Researcher: The target is an HTH araC/xylS-type domain-containing protein from Alphaproteobacteria, and the site spans several helices and nearby loops. The design is an 87-residue minibinder.

Target sequence: MLMAHGTLPAGNRDFIEGGHGDAPDDDANPALRRRRTPKGAKLTPWQLRRAQELMFEQLTGTLKVVEIAQGLGMSTMHFTKAFKHTVGIPPYGWHLRQRIARSASLLHDDALTLAEIAAECGFSDQSHYTKAFRRALGITPGKWRRTLKIGVLRGDEMIRLTQVR

Starting binder: MSKAEKLEKKLRKMFKKEMKKSPKLSRRYQKFMEKFFENVLKSFLKSARKVEKKAEEEGDEEEEEELKEGLELMFIKLKNLIKLFFP

Modelled complex:
């Protein structure tokens, strides 16, 4: 499911369209300096929101971290570190988690095949989807779907499920 | 209160606690997480209520044990989903 909630809050959001315009690094305006995050620091709330929006737009495709970082006026390495510092995991890991989470919500809809869910969530094929899902949630998406109707797992499947970090 | 309803309350409390620990996430992402959680929880409760009703109507120990095991499984699955959102 895509986050199609309409527009971002407009208010104090000053710099989404202007993120590429960080050339004035001798800028004396403190408001414009908010587009530059020191290395090692967390993303600002605005930067985090912008990054998440761009990542959600890429749920069905390849995550292009370099484009996100450029839009925020940061190197890829700087963005990756700041994002991890703010969110707790790297951008690729966060993006993958969102795709898996979206797929889990779709599994309760019996009308969708596993292949359709994989494609809808941006996975190149069902096999890759299944492996990523099991790694993230401990059991396969097929087992997940079947156990929505109160089922029993094998002992090794239950162990994997209870050990998800 | 039924076993399924008790587990529902526990899961909602856990989700709220994790949301509170993650301030400053975008509002759009927060609404996605809330909608996702509600959809999965709703599906969980639908299944749990069906099994509880069957267990009440038949009243045997095997059906009651199956309900207990199924509810525990569903709780673990939903707990893992919550953890997936909140690294």
């Amino acid at each position: 499911m895509l986050m199609a909630h309409g527009t971002l809050p407009a208010g104090n959001r000053d710099f989404i369209e202007g993120g590429h315009g960080d050339a004035p690094d001798d800028d004396a305006n403190p408001a414009l300096r908010r587009r530059r995050t020191p290395k090692g620091a967390k993303l600002t709330p605005w930067q985090l929101r912008r990054a998440q929006e761009l990542m959600f737009e890429q749920l069905t495709g390849t995550l292009k971290v370099v484009e996100i970082a450029q839009g925020l006026g940061m190197s890829t390495m700087h963005f990756t570190k700041a994002f991890k510092h703010t969110v707790g995991i790297p951008p690729y890991g966060w993006h993958l988690r969102q795709r898996i989470a979206r797929s889990a919500s779709l599994l309760h809809d019996d009308a969708l095949t596993l292949a359709e869910i994989a494609a809808e969530c941006g996975f190149s094929d069902q096999s890759h989807y299944t492996k990523a899902f099991r790694r993230a949630l401990g059991i396969t998406p097929g087992k997940w779907r079947r156990t929505l109707k109160i089922g029993v797992l094998r002992g090794d499947e239950m162990i994997r499920l209870t050990q998800v970090r | 209160m039924s076993k399924a309803e008790k587990l529902e309350k526990k899961l909602r409390k856990m989700f709220k606690k994790e949301m509170k620990k993650s301030p400053k996430l975008s509002r759009r992402y927060q609404k996605f997480m809330e909608k996702f959680f509600e959809n999965v929880l709703k599906s969980f409760l639908k299944s749990a209520r069906k099994v509880e009703k069957k267990a009440e109507e038949e009243g045997d120990e095997e059906e009651e044990e199956e309900l207990k095991e199924g509810l525990e499984l569903m709780f673990i699955k939903l707990k893992n989903l919550i953890k997936l959102f909140f690294p």

Modeller: All the structures and binding effects here are computed predictions, not measurements.

Researcher: What happens to binding if we go with E to D at position 69?

Modeller: Predicted binding is roughly unchanged. E69, on binder helix 3, only grazes target V152, and the shorter D has no steady contact, so little seems at stake. The starting design remains the parent sequence, the one we build on.

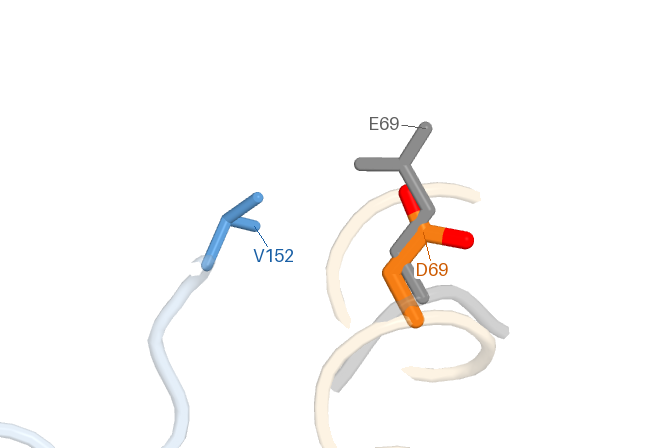
E to D at position 69 near target V152, with the old side chain gray, the new one orange and target residues blue. Only one of the repeated predictions is pictured each time, with dashes for its possible hydrogen bonds; only those that persist from model to model count as bonds in the text.

Researcher: Does N to R at position 80 leave binding unchanged?

Modeller: No, predicted binding goes down, so N stays. On helix 3, it hydrogen-bonds to the backbone of target L161 and rests against V164. R reaches target L137 instead, while binder L73, I76 and K77 each lose packing, which may outweigh the new bond.

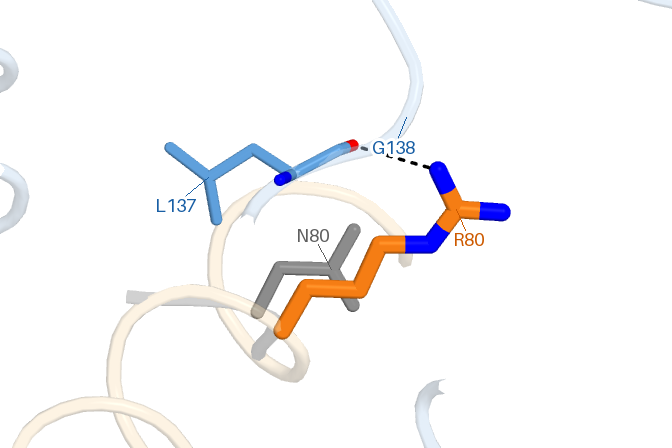
N to R at position 80 near target L137 and G138, with the old binder overlaid on the new pose.

Researcher: Would L to F at position 81 be an upgrade for binding?

Modeller: Yes, a predicted upgrade, and it joins the parent sequence. This helix 3 position trades contact with target W144 for A101 while keeping A104, and the backbone of binder K83 gains a hydrogen bond to target R97. The small alanines plausibly leave room that a ring fills better.

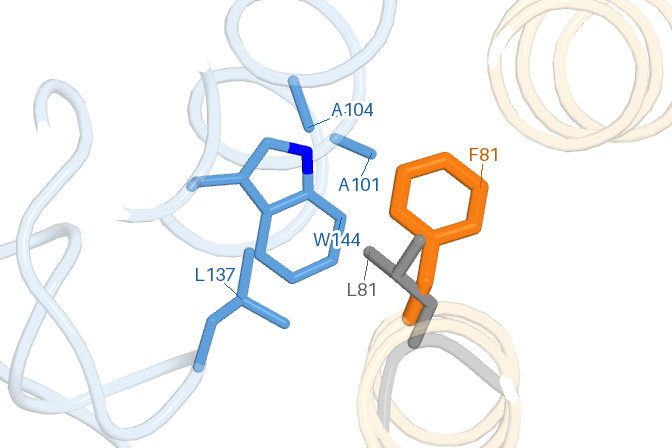
L to F at position 81 with target A101, A104, L137 and W144.

Researcher: Is the variant with S to N at position 47 predicted to be the better binder?

Modeller: No, predicted much worse, so S stays. From helix 2, it hydrogen-bonds to the backbone of target L148 and contacts K149. N loses that bond and only brushes target L148 and L153, suggesting the spacing suits a small hydroxyl.

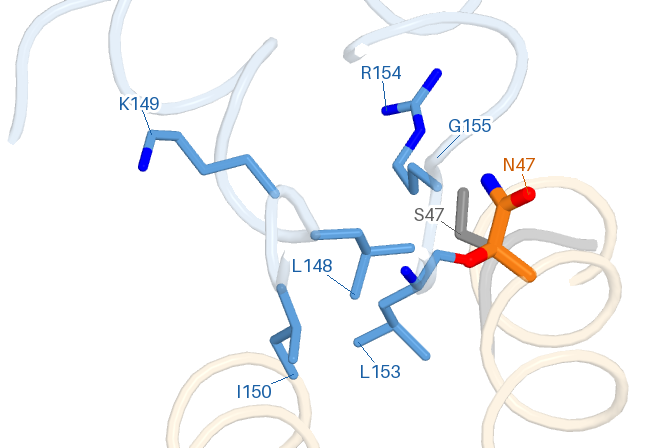
S to N at position 47 with target L148, K149 and L153.

Researcher: Does I to V at position 76, with F to I at position 81, sacrifice binding strength?

Modeller: Yes, predicted strength falls sharply, and neither is kept. In the parent sequence, I76 on helix 3 meets target L161 and T162, and F81 covers the alanines. Smaller side chains may underfill both patches, but the variant has no reliable placement and the effects cannot be separated.

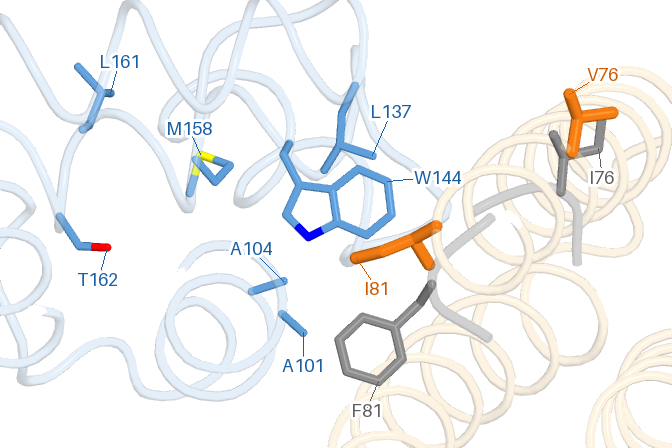
I to V at position 76 and F to I at position 81 with target A101, A104, L161 and T162.

Researcher: Does L to F at position 73, with K to R at position 83, weaken the interaction?

Modeller: Yes, the modelled interaction weakens, so both helix 3 mutations are dropped. L73 contacts target T147, L153 and M158, whereas F keeps only T147. R83 loses the backbone hydrogen bond to target R97. The binder also shifts, and either mutation could be responsible.

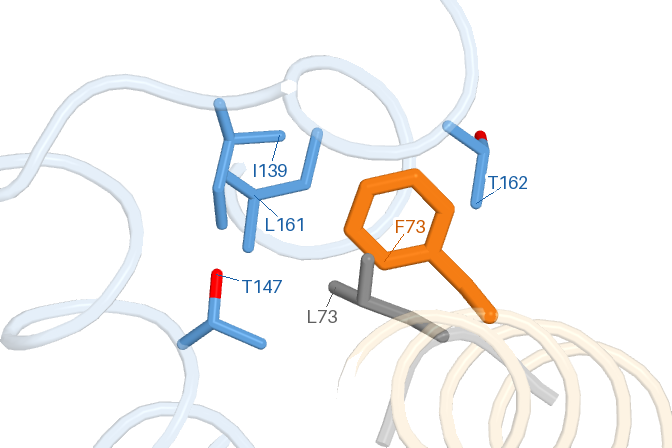
L to F at position 73 near target T147 and L161, with the old binder overlaid on the new pose.

Researcher: What happens if we go with P to R at position 87?

Modeller: Predicted binding gets much weaker, so P stays. This terminal loop residue lies against target I89. A flexible, charged R may suit that nonpolar spot poorly, though there is no dependable bound structure to inspect.

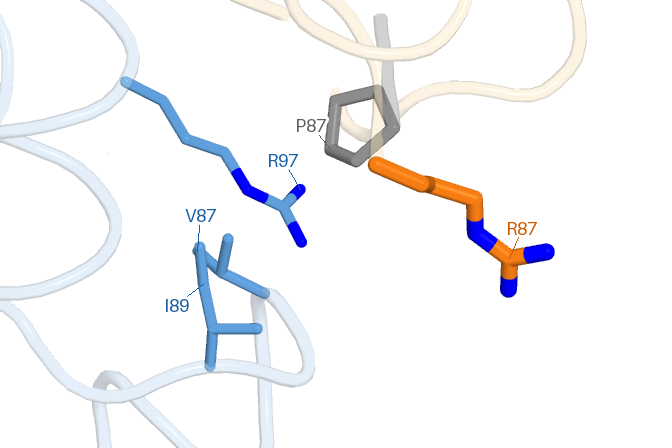
P to R at position 87 with target V87, I89 and R97.

Researcher: Does L to Q at position 25, with F to M at position 85, leave binding unchanged?

Modeller: Yes, essentially unchanged in the prediction, and neither is adopted. Loop residue L25 skims target R49 and Q52, and its replacement skims only Q52. On helix 3, M touches target A101 more lightly than F85 does, with no evident cost to the pair.

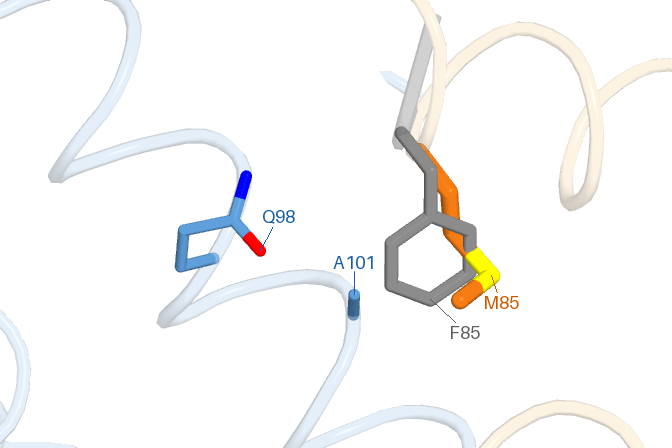
F to M at position 85 with target Q98 and A101.

Researcher: Suppose we combine F to Q at position 81 and F to L at position 85. Is that an upgrade?

Modeller: No, a large predicted downgrade, and both phenylalanines stay. Their rings share target A101, and without them no convincing complex emerges. Polar Q in a nonpolar patch is a plausible cause, but the smaller L may contribute.

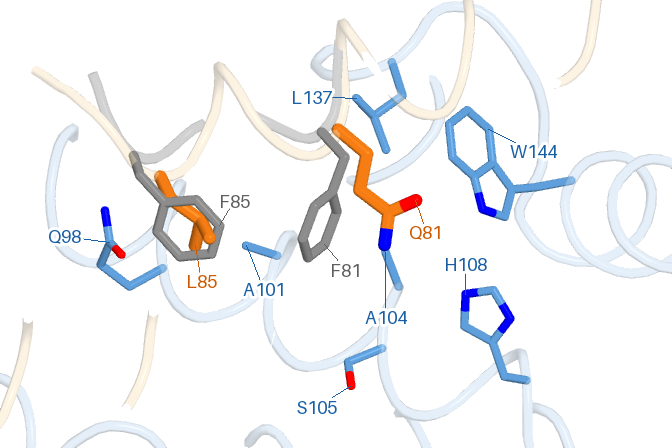
F to Q at position 81 and F to L at position 85 with target A101, A104 and W144.

Researcher: Is the variant with S to R at position 26 and Y to W at position 29 predicted to bind better?

Modeller: No, predicted far worse, with no trustworthy placement, so it is discarded. Loop residue S26 contacts target E53, while Y29 on helix 2 nestles against target Q52, W94 and Q98, hydrogen-bonding to the last. Either bulkier replacement might crowd this region.

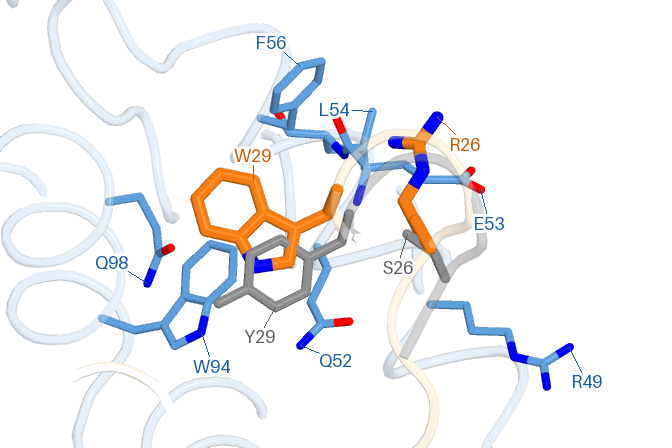
S to R at position 26 and Y to W at position 29, overlaid on the earlier pose, near target E53, W94 and Q98.

Researcher: Does K to D at position 24 sacrifice binding strength?

Modeller: No, predicted strength improves, and D enters the parent sequence. In this loop, K only grazes target L48, R49 and Q52, whereas D settles against target P45. A negative charge near target R49 probably also helps by replacing a repulsive positive one.

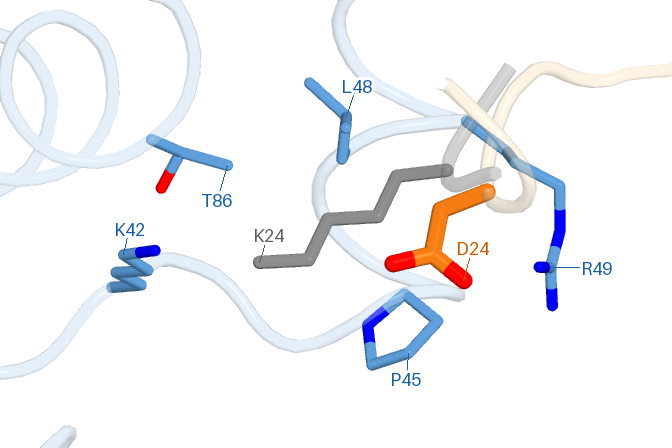
K to D at position 24 with target K42, P45 and R49.

Researcher: Does F to Y at position 32 weaken the interaction?

Modeller: No, the computed interaction is essentially unaffected, and F stays. Either ring on helix 2 lies against target F56. Y adds target L59, and binder D24 gains a salt bridge to target R49, but binder N39 loses target S105, perhaps offsetting those gains.

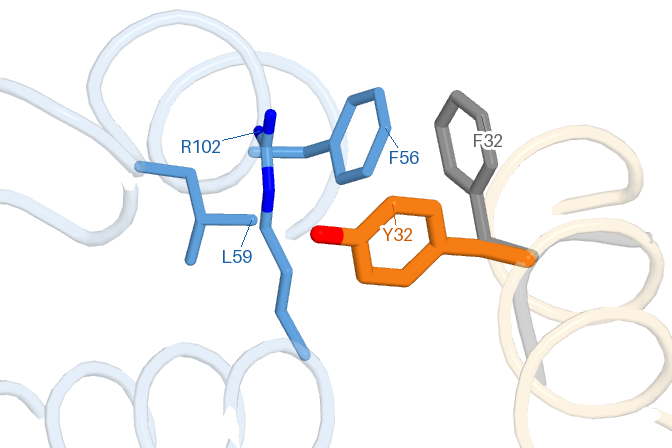
F to Y at position 32 with target F56, L59 and R102.

Researcher: What happens with V to I at position 51 plus K to L at position 77?

Modeller: Predicted binding improves, and both are carried forward. On helix 2, position 51 exchanges packing against target L148 for a light touch on I150. On helix 3, L77 keeps target I139, W144 and L161, and packs against T147 instead of hydrogen-bonding to its backbone. Leucine may suit these largely nonpolar surroundings better, but neither mutation is seen alone.

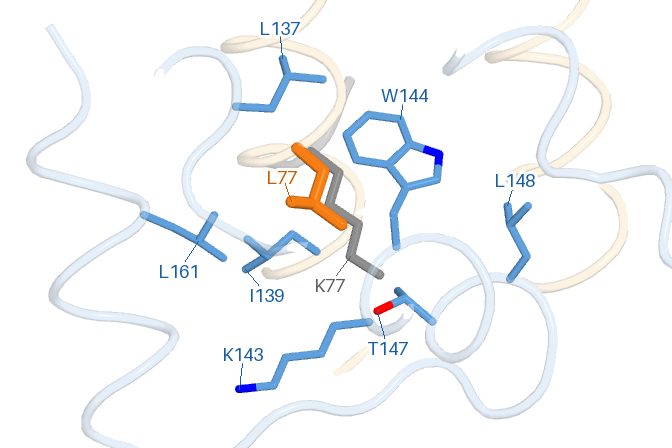
K to L at position 77 with target I139, W144, T147 and L161.

Researcher: On this parent sequence, does E to D at position 69 leave binding unchanged?

Modeller: Yes, predicted binding is about the same, so E stays. Neither side chain holds a lasting target contact.

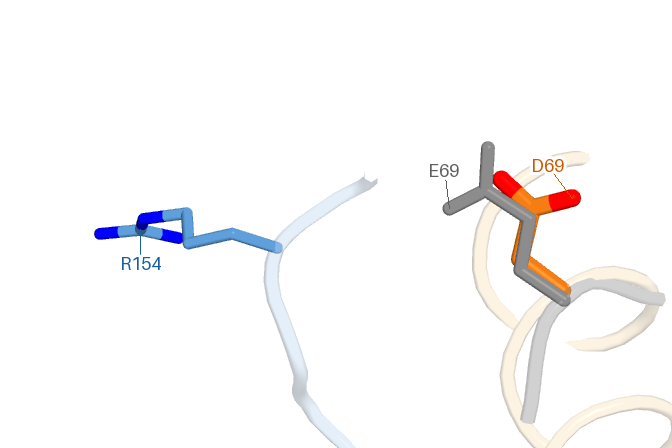
E to D at position 69 with target R154.

Researcher: Would L to I at position 73 be an upgrade?

Modeller: No, the prediction is more of a wash, and L stays. L contacts target T147, V152, L153 and M158, while I keeps only M158. The contacts don't clearly explain why that costs so little.

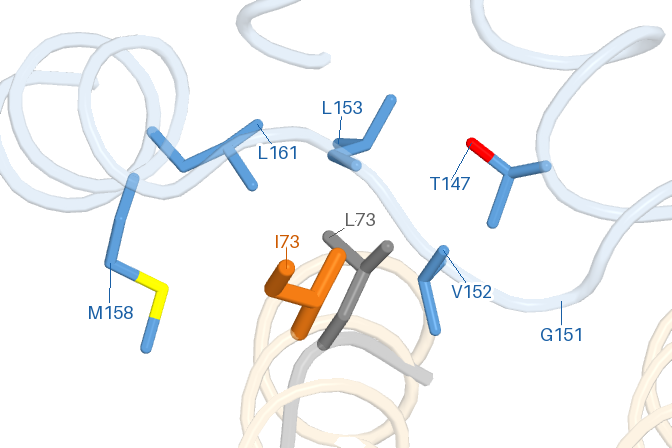
L to I at position 73 with target T147, V152, L153 and M158.

Researcher: Is the variant with L to P at position 73 and I to R at position 76 predicted to bind better?

Modeller: No, predicted worse, so neither is kept. Both positions lose their steady contacts, including that of binder I76 with target L161. Proline may disrupt helix 3, and charged R is probably a poor partner for leucine.

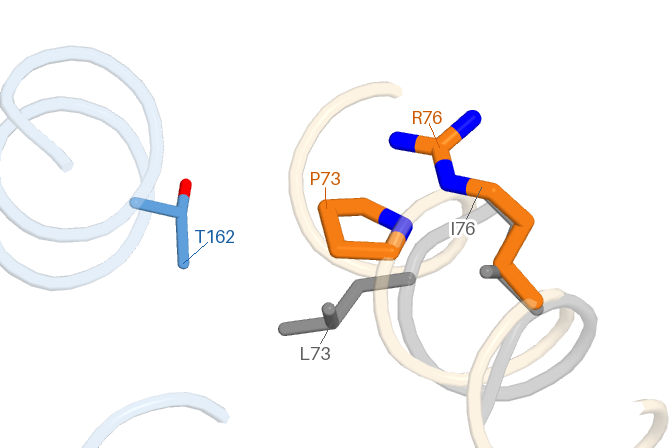
L to P at position 73 and I to R at position 76 near target T162, with the old binder overlaid on the new pose.

Researcher: Does L to D at position 25, with E to D at position 69, sacrifice binding strength?

Modeller: No, predicted strength improves, and both join the parent sequence. D25 turns a glancing contact with target Q52 into a hydrogen bond, and binder S26 now bonds to Q52 through backbone and side chain. D69 merely brushes target M158 and makes little difference alone, which points to D25 as the likely source.

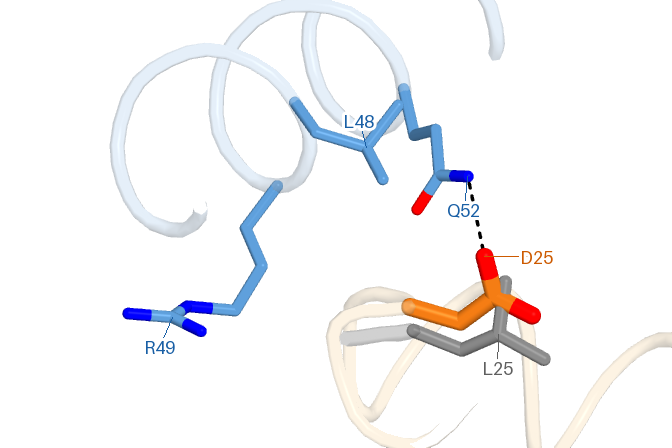
L to D at position 25 with target L48, R49 and Q52.

Researcher: Does L to R at position 77 weaken the interaction?

Modeller: Yes, the predicted interaction weakens greatly, so L stays. L sits among target I139, W144, T147 and L161, while the R variant cannot be placed reliably. Since K is accommodated here earlier, charge alone seems insufficient, and arginine's larger head group may matter.

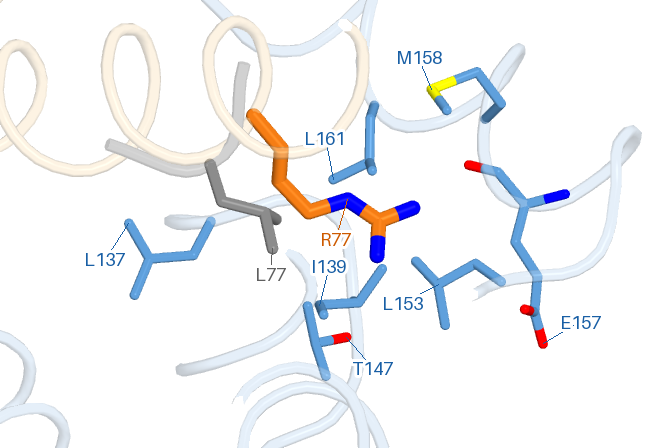
L to R at position 77, overlaid on the earlier pose, near target I139, T147 and L161.

Researcher: Which design comes out best overall?

Modeller: The one carrying D24, D25, I51, D69, L77 and F81, predicted to bind far better than the start.

Final binder: MSKAEKLEKKLRKMFKKEMKKSPDDSRRYQKFMEKFFENVLKSFLKSARKIEKKAEEEGDEEEEEELKDGLELMFILLKNFIKLFFP

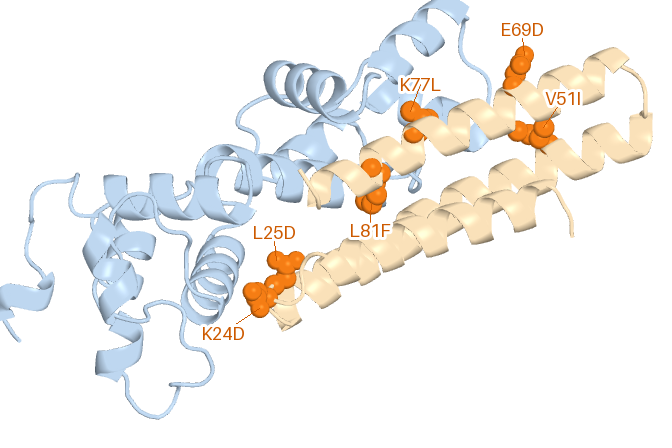
The final complex, with the target pale blue, the binder pale orange and side chains that differ from the start as orange spheres.

Researcher: What does this target want from a binder?

Modeller: The predictions favor a nonpolar face on helix 3: an aromatic F81 over target A101 and A104, L77 against target I139 and W144, and aliphatic side chains at 73 and 76. Binder L84, F85 and P87 extend that face. They also favor compact hydrogen-bonding groups, with binder S47 and N80 meeting the target backbone. An acidic loop at 24 and 25 suits the area around target R49 and Q52, supported by binder S26 and Y29.

They disfavor arginine at binder positions 77, 80 and 87, and asparagine at 47. From paired mutations only, they also caution against shrinking 81 or making it polar, enlarging 26 and 29, putting F or P at 73, or putting V or R at 76.